The target is a DUF4326 domain-containing protein from Actinomycetes.

Target sequence: MSERSPSLPEGTETWSEDERERARRVLAGRATAVNVRRNGPHRRLVPWLLSQDLLTYVGHRGGRHGWPESDFASPFVKQARTDRVAARDAYEEWLNGSPELLRRIDEGELAGRALGCWCAPEPCHAEVLARRAGRGAG

Starting antibody Fv, numbered sequentially along each chain (H: heavy, L: light): VH: EVQLVESGGGLVQPGGSLRLSCAASGFDIDDYRIHWVRQAPGKGLEWVAYIFPEFGFTYYADSVKGRFTISADTSKNTAYLQMNSLRAEDTAVYYCARGRSFETSSATGFDYWGQGTLVTVSS VL: DIQMTQSPSSLSASVGDRVTITCRASQSIGVYLAWYQQKPGKAPKLLIYSFKKLQSGVPSRFSGSRSGTDFTLTISSLQPEDFATYYCQQYRFAGITFGQGTKVEIK

Co-folded model of the target and the binder:
């Protein structure tokens, strides 16, 4: 029925439906947030994304693998600990005041990428980035 | 200063094996995808494989899958390409190249390449 | 899976000429297009990444542009050191592919 759903690789039958859906989004050229936490909800999806070179990390330096600092990282980490929605909304206002970052997104730097963060599927800045990347999709 | 140096090329009979090395300096190969790209005499560039050493992920071109194995020894800051069941069409200069970093910046291409090592598969 | 069709396969030009090389992707690759220069006996050298961004140390006479899946490398005023073969490369997906190359020769 779906004409151009990219095929998921063998073995993904054991993934959660959320993981499979996010993989399909990325293969279809849509940006989506993913949680890079090793034992998190996307623990099978993230290694596959890295092996396919489809993941762009958008968080702060840290984690077990030593993720490097991203220019897209949220400055509202403390606020997110108490109110993730408010922090996400503050990030959106901050991003809208960041013309160089907006230009990079609008040119398609994040298009079709999984955007690695620590908070998906809960509200986070990666959702803001994914929505903006969708505006620039050609 | 970033540098990649290939070695291990030479003459081998069809069906034979060779192991190529890509010694890196000036950066940590853990942080980057390391690629092998080959170029047959008088021909264009053909991507062969990459490894992402931090995670041990590998990816191969269909033309070499099952015959070639890419690996890395991060303590020596060196990637390897084990080539088995070699065929005449594998004859090429083999380059290693630095790909995108661990943080996949969408911007970065293959910014550093080695000088290449020649592999000749001839009976 | 993604084919990169590069044209022309060769061209002759004089110093000072404006040179244009085209690369077409068989499907969308977004910004993930690079251009390389290769001189005989040497490794390729990255010129352009993210379809239009100049690599450090590359002269401003080189530029890249995009229209859909069509990508263009332009040399605004050809210099003696620019006689080389040029390759485009898609790197959106793990399966990297290169165009067939364009040899730029002295007229």
């Amino acid at each position: 029925m779906s004409e151009r759903s990219p095929s998921l690789p063998e073995g993904t039958e054991t993934w959660s439906e959320d993981e499979r859906e996010r993989a399909r989004r990325v293969l279809a050229g849509r940006a989506t947030a993913v949680n890079v936490r090793r034992n998190g909800p996307h623990r099978r999806l993230v290694p596959w994304l890295l092996s396919q070179d489809l993941l762009t990390y958008v968080g702060h330096r840290g984690g077990r693998h030593g993720w490097p600092e991203s220019d897209f990282a949220s400055p509202f980490v403390k606020q997110a600990r108490t109110d993730r929605v408010a922090a996400r909304d503050a990030y959106e206002e901050w991003l809208n005041g960041s013309p160089e970052l907006l230009r990079r997104i609008d040119e398609g730097e994040l298009a079709g990428r999984a955007l690695g963060c620590w908070c998906a599927p809960e509200p986070c800045h990666a959702e803001v980035l994914a929505r903006r990347a969708g505006r620039g999709a050609g | 200063e970033v540098q990649l140096v290939e070695s291990g090329g030479g003459l081998v009979q069809p069906g034979g094996s060779l192991r190529l090395s890509c010694a890196a300096s000036g950066f940590d190969i853990d942080d980057y995808r390391i690629h092998w790209v080959r170029q047959a005499p008088g021909k264009g560039l053909e991507w062969v494989a990459y490894i992402f050493p931090e995670f041990g992920f590998t990816y191969y071109a269909d033309s070499v899958k099952g015959r070639f194995t890419i690996s890395a020894d991060t303590s020596k800051n060196t990637a390897y390409l084990q080539m088995n069941s070699l065929r005449a069409e594998d004859t090429a200069v083999y380059y290693c190249a630095r790909g995108r970093s661990f943080e996949t910046s969408s911007a970065t291409g293959f910014d550093y390449w080695g000088q290449g090592t020649l592999v000749t598969v001839s009976s | 899976d993604i084919q990169m069709t590069q044209s022309p396969s060769s061209l002759s030009a004089s110093v000072g000429d404006r040179v244009t090389i085209t690369c077409r992707a068989s499907q969308s690759i977004g910004v993930y297009l690079a251009w390389y220069q290769q001189k005989p006996g040497k490794a390729p050298k990255l010129l352009i990444y993210s379809f239009k961004k100049l690599q450090s140390g590359v002269p401003s006479r080189f530029s890249g542009s995009r229209s859909g899946t069509d990508f263009t490398l332009t040399i605004s005023s050809l210099q003696p050191e620019d006689f080389a073969t040029y390759y485009c490369q898609q790197y959106r997906f793990a399966g990297i592919t290169f165009g067939q190359g364009t040899k730029v020769e002295i007229k």

Every structure here is computed, and every statement about binding is a prediction from a modelled interface, not a measurement.

As a result of L:Y32V and L:Y91H together, predicted affinity falls sharply. L:Tyr32 hydrogen-bonds to the backbone of target Glu109 and rests against Arg113, while L:Tyr91 only grazes Asp53. Valine would lack that reach, but this candidate cannot be placed reliably, and neither substitution can be singled out.

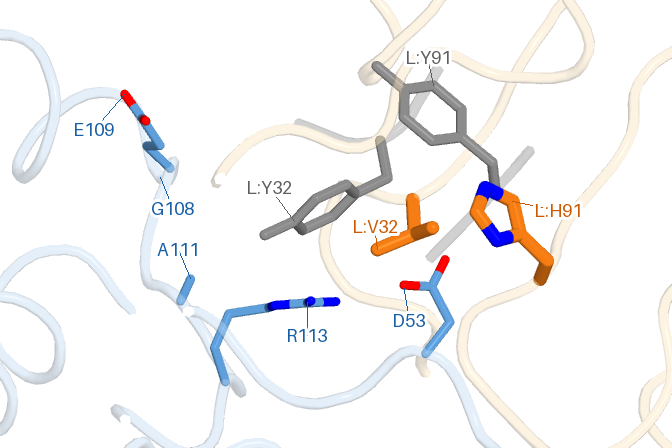
L:Y32V and L:Y91H near target Asp53, Glu109 and Arg113, with old side chains gray, new ones orange and target residues blue. In every panel, a dashed line is a polar contact in that particular model; the description keeps to bonds found in a majority of the models.

L:R92K is likely detrimental to binding. L:Arg92 brushes several target residues, including Asp53, Leu54 and Arg113. With lysine, the backbone here hydrogen-bonds to Arg113, and framework L:Arg66 meets target Glu107. These gains do not explain the decline.

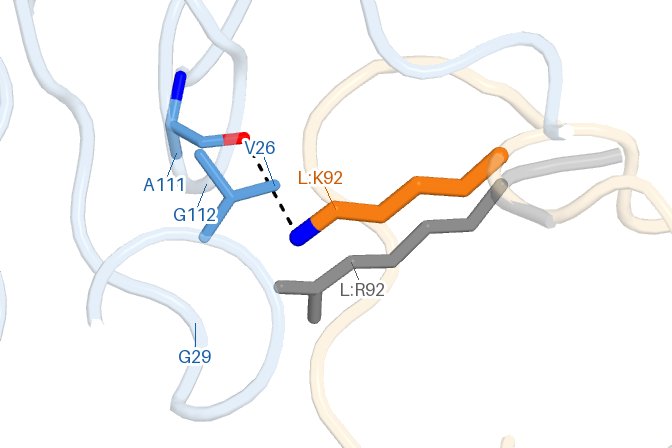
L:R92K beside target Val26, Gly29, Ala111 and Gly112.

L:V31L pushes predicted binding far downward. L:Val31 sits against target Gly108 and Glu109, and with leucine no dependable complex emerges. Packing against a glycine means a close approach to the backbone, so there may be no room for a longer side chain.

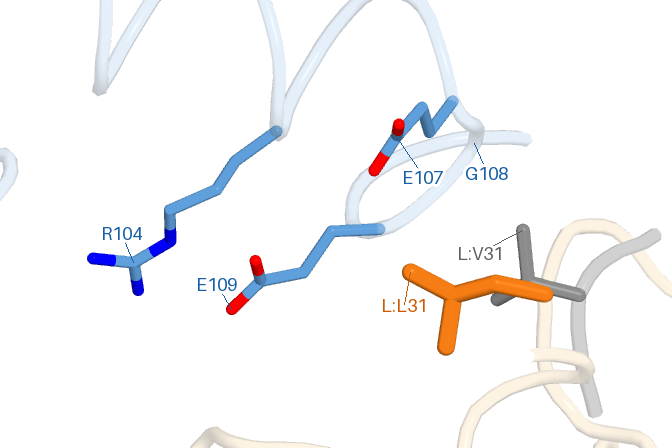
L:V31L beside target Glu107, Gly108 and Glu109.

Predicted binding by the L:Y32R candidate surpasses that of the starting antibody. Like the tyrosine, arginine lies against target Arg113, though the hydrogen bond to Glu109 is not seen in this model. Elsewhere, H:Thr104 gains contact with target Pro68. The like charges look unfavorable, but arginines can stack, and nearby Glu109 may offset the repulsion. This becomes the working design.

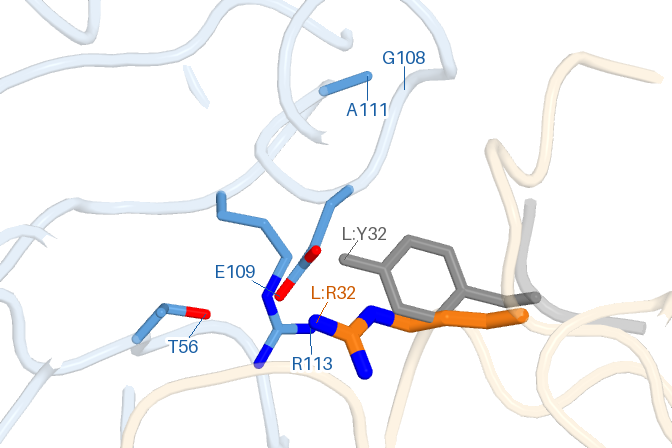
L:Y32R beside target Glu109 and Arg113.

The candidate with H:R33Y and H:F102Y is one to drop, with far weaker predicted binding and no trustworthy placement. H:Arg33 forms a salt bridge with target Asp53 and a hydrogen bond to the Leu50 backbone, and tyrosine cannot supply that charge. H:Phe102 lies against target His65, Trp67 and Pro68, where an added hydroxyl might also be costly.

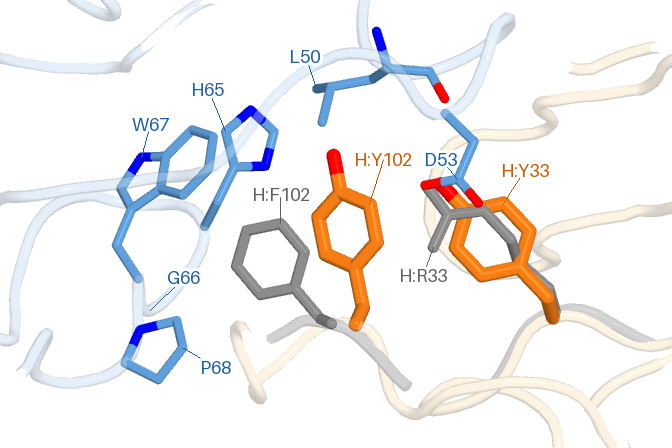
H:R33Y and H:F102Y laid onto the earlier design's pose, near target Leu50, Asp53, His65 and Trp67.

The sequence containing H:R33Y and H:Y59P is predicted to bind much more loosely, and its position on the target is also uncertain. Proline removes the ring that H:Tyr59 sets against target Gln52 and may distort the backbone. Both candidates lacking H:Arg33 fare badly, which suggests its salt bridge matters, although neither isolates it.

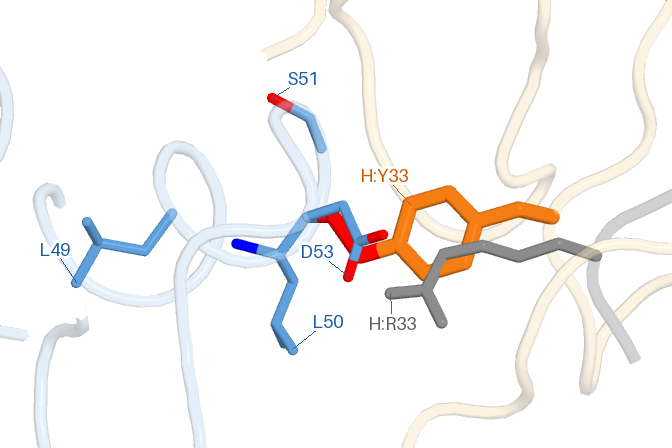
H:R33Y beside target Leu50, Ser51 and Asp53.

With H:E103R and L:S28R, predicted affinity increases. H:Glu103 only skims target Pro68, whereas arginine donates a hydrogen bond to the His65 backbone. L:Ser28 has no stable partner, but arginine reaches the target's terminal Gly138. Together the longer side chains apparently outweigh the loss of Pro68 contacts by H:Phe102 and H:Thr104. Both join the working design.

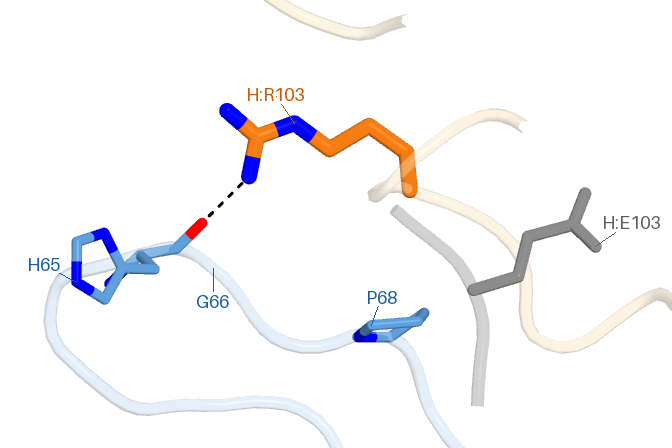
H:E103R near target His65, Gly66 and Pro68, with the old binder laid onto the new pose.

L:R32F with L:F51L is likely unfavorable relative to the working design. There, L:Arg32 now hydrogen-bonds to the target's Glu109 backbone. Phenylalanine touches Ala111 and Arg113 but cannot donate that bond, and leucine gives up the contact between L:Phe51 and target Glu107. L:Val31 and L:Arg66 also lose Glu107, so this whole patch seems to loosen.

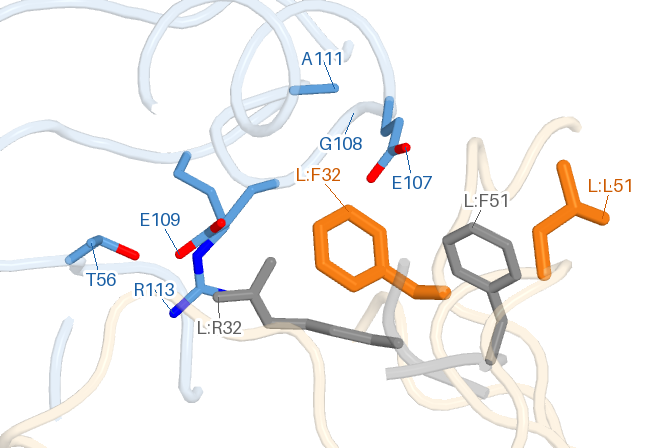
L:R32F and L:F51L near target Glu107, Glu109, Ala111 and Arg113.

Basically, H:E54I with H:F57I leaves predicted binding where it was. H:Ile54 cannot keep the glutamate's hydrogen bond to target His65, and H:Ile57 retains Leu50 and Ser51 but loses Pro47. H:Arg103 also loses its bond to His65. New contacts, from H:Phe55 to target Trp67 and from H:Phe102 to Gly66 and Pro68, may compensate. The working design stays unchanged.

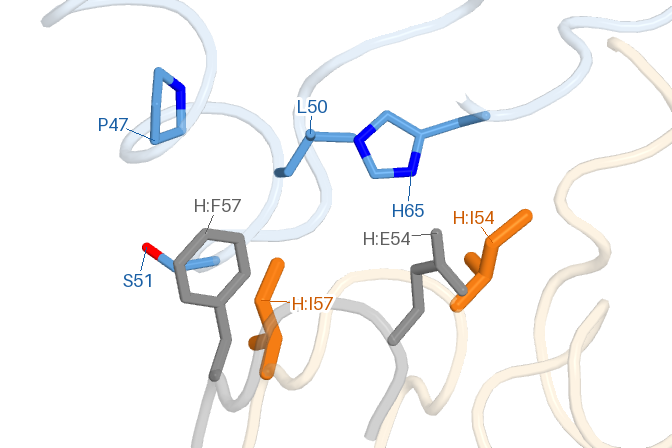
H:E54I and H:F57I beside target Pro47, Leu50, Ser51 and His65.

Predicted binding by the candidate with H:F55L and H:F57L trails far behind the working design. H:Leu55 still touches target Leu50 and His65, while H:Leu57 loses Pro47, and both H:Glu54 and H:Arg103 lose their hydrogen bonds to His65. Since isoleucine at H:57 is tolerated in the previous pair, I suspect the ring at H:55 matters more, though the two leucines are not tested separately.

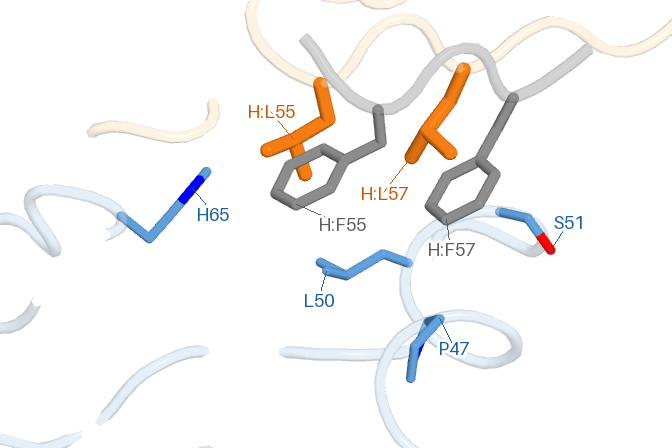
H:F55L and H:F57L beside target Pro47, Leu50, Ser51 and His65.

The candidate with H:R103Y and L:R28K is a drop, as it is predicted to bind worse. Tyrosine trades the hydrogen bond to the target's His65 backbone for glancing contact with His65 and Pro68. Lysine keeps the charge at L:28 but leaves target Gly138 and only grazes Ala137. H:Glu54 also loses its bond to His65.

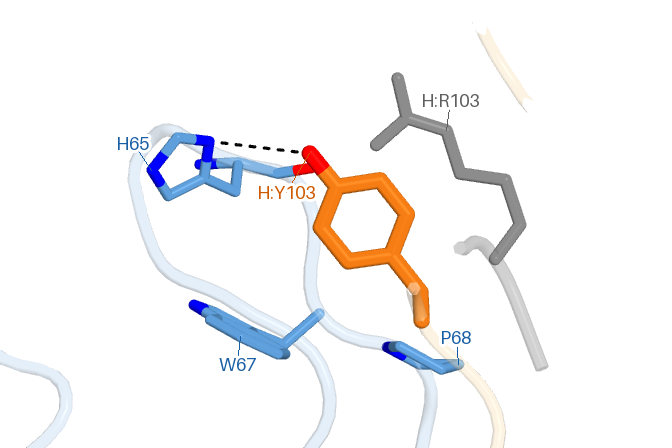
H:R103Y near target His65, Trp67 and Pro68, with the old binder laid onto the new pose.

The sequence containing H:A107P and L:R92K is predicted to bind more tightly. H:Ala107 has no lasting contact, and proline just reaches target Glu109. L:Lys92 again makes its backbone hydrogen bond to target Arg113, while the bond from H:Glu54 to His65 disappears. Proline may stiffen CDR-H3 in a useful shape. L:R92K was unfavorable alone, but the background has since changed, so the credit cannot be divided. Both are carried forward.

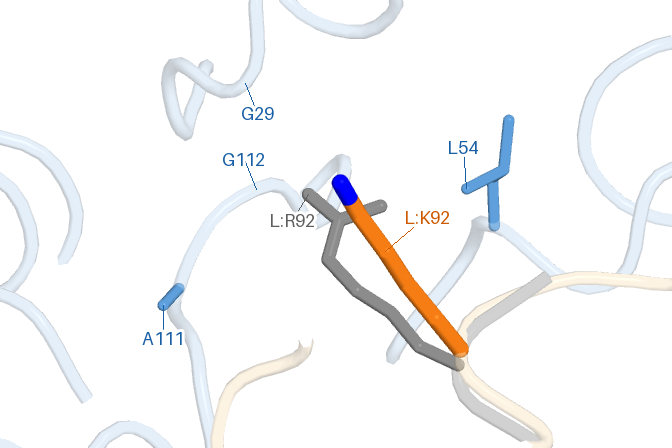
L:R92K beside target Gly29, Leu54, Ala111 and Gly112.

As a result of H:R103Y alone, predicted affinity decreases. In the working design, H:Arg103 hydrogen-bonds to the backbones of target His65 and Gly66. Tyrosine instead leans on His65 and Pro68, and H:Phe55 loses target Leu50. This loop appears to reward a long hydrogen-bond donor more than an aromatic surface.

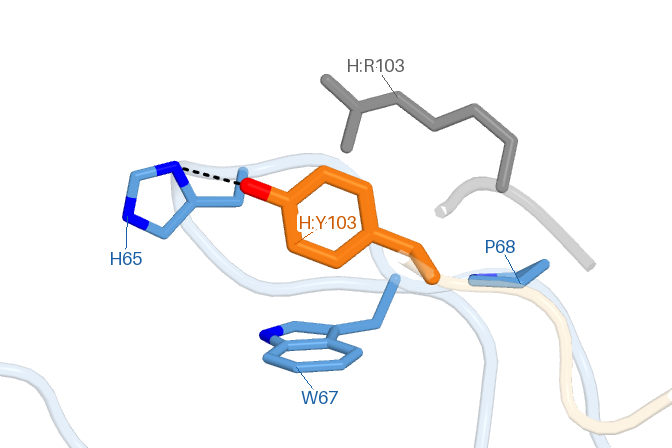
H:R103Y near target His65, Trp67 and Pro68, with the old binder laid onto the new pose.

H:Y59S with H:F102L is likely detrimental to binding. Serine is too short to keep the tyrosine's contact with target Gln52. Leucine still meets target His65 and Trp67, though perhaps less snugly than a flat ring. The Gln52 loss is the visible change, but either substitution could contribute.

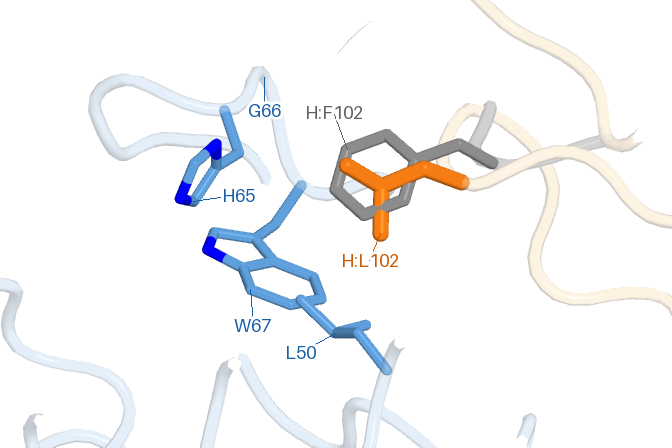
H:F102L beside target His65, Gly66 and Trp67.

L:G30L with L:F51E drives predicted binding steeply downward. L:Gly30 lies lightly against target Gly108 and Gly138, whereas leucine contacts Gly29 and Ala111. Glutamate at L:51 loses the phenylalanine's slight contact with target Glu107, possibly through charge repulsion. The heavy chain gains some contacts, but H:Phe102 and H:Arg103 lose their interactions with His65, suggesting that the whole antibody shifts.

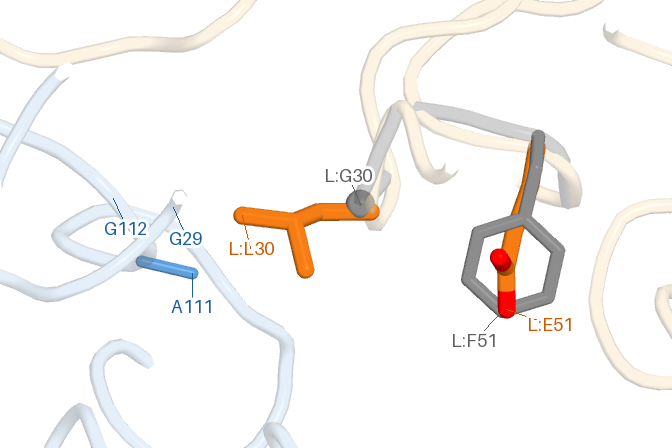
L:G30L and L:F51E, with the old binder laid onto the new pose and target Gly29, Ala111 and Gly112 drawn.

The best design overall carries H:E103R, H:A107P, L:S28R, L:Y32R and L:R92K. Its interface is modelled with confidence, and it is predicted to bind far better than the starting antibody.

Final sequence: VH: EVQLVESGGGLVQPGGSLRLSCAASGFDIDDYRIHWVRQAPGKGLEWVAYIFPEFGFTYYADSVKGRFTISADTSKNTAYLQMNSLRAEDTAVYYCARGRSFRTSSPTGFDYWGQGTLVTVSS VL: DIQMTQSPSSLSASVGDRVTITCRASQRIGVRLAWYQQKPGKAPKLLIYSFKKLQSGVPSRFSGSRSGTDFTLTISSLQPEDFATYYCQQYKFAGITFGQGTKVEIK

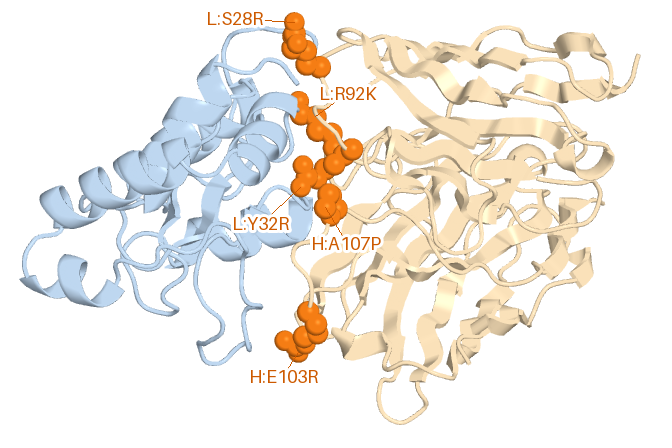
The final complex, with the target pale blue, the binder pale orange and side chains that differ from the start as orange spheres.

On this target, the predictions favor positive charge at Asp53, supplied by H:Arg33 and H:Arg100, and a long donor, H:Arg103, for the backbone of His65 and Gly66. They favor keeping aromatic rings at H:55, H:59 and H:102 against target Leu50, Gln52, His65 and Trp67, though that evidence comes from paired substitutions. H:54 and H:57 seem more permissive.

Along the target's Glu107 to Arg113 stretch, the models prefer a compact valine at L:31 and an arginine at L:32, with L:Lys52 pairing with Glu107 and L:Arg28 reaching the target's C-terminus. Lysine at L:92 is favored only in the later background, alongside H:Pro107. The changes to avoid are leucine at L:31 and tyrosine at H:103 and, less certainly, losing the charge at H:33, adding bulk at L:30 or placing an acid near Glu107.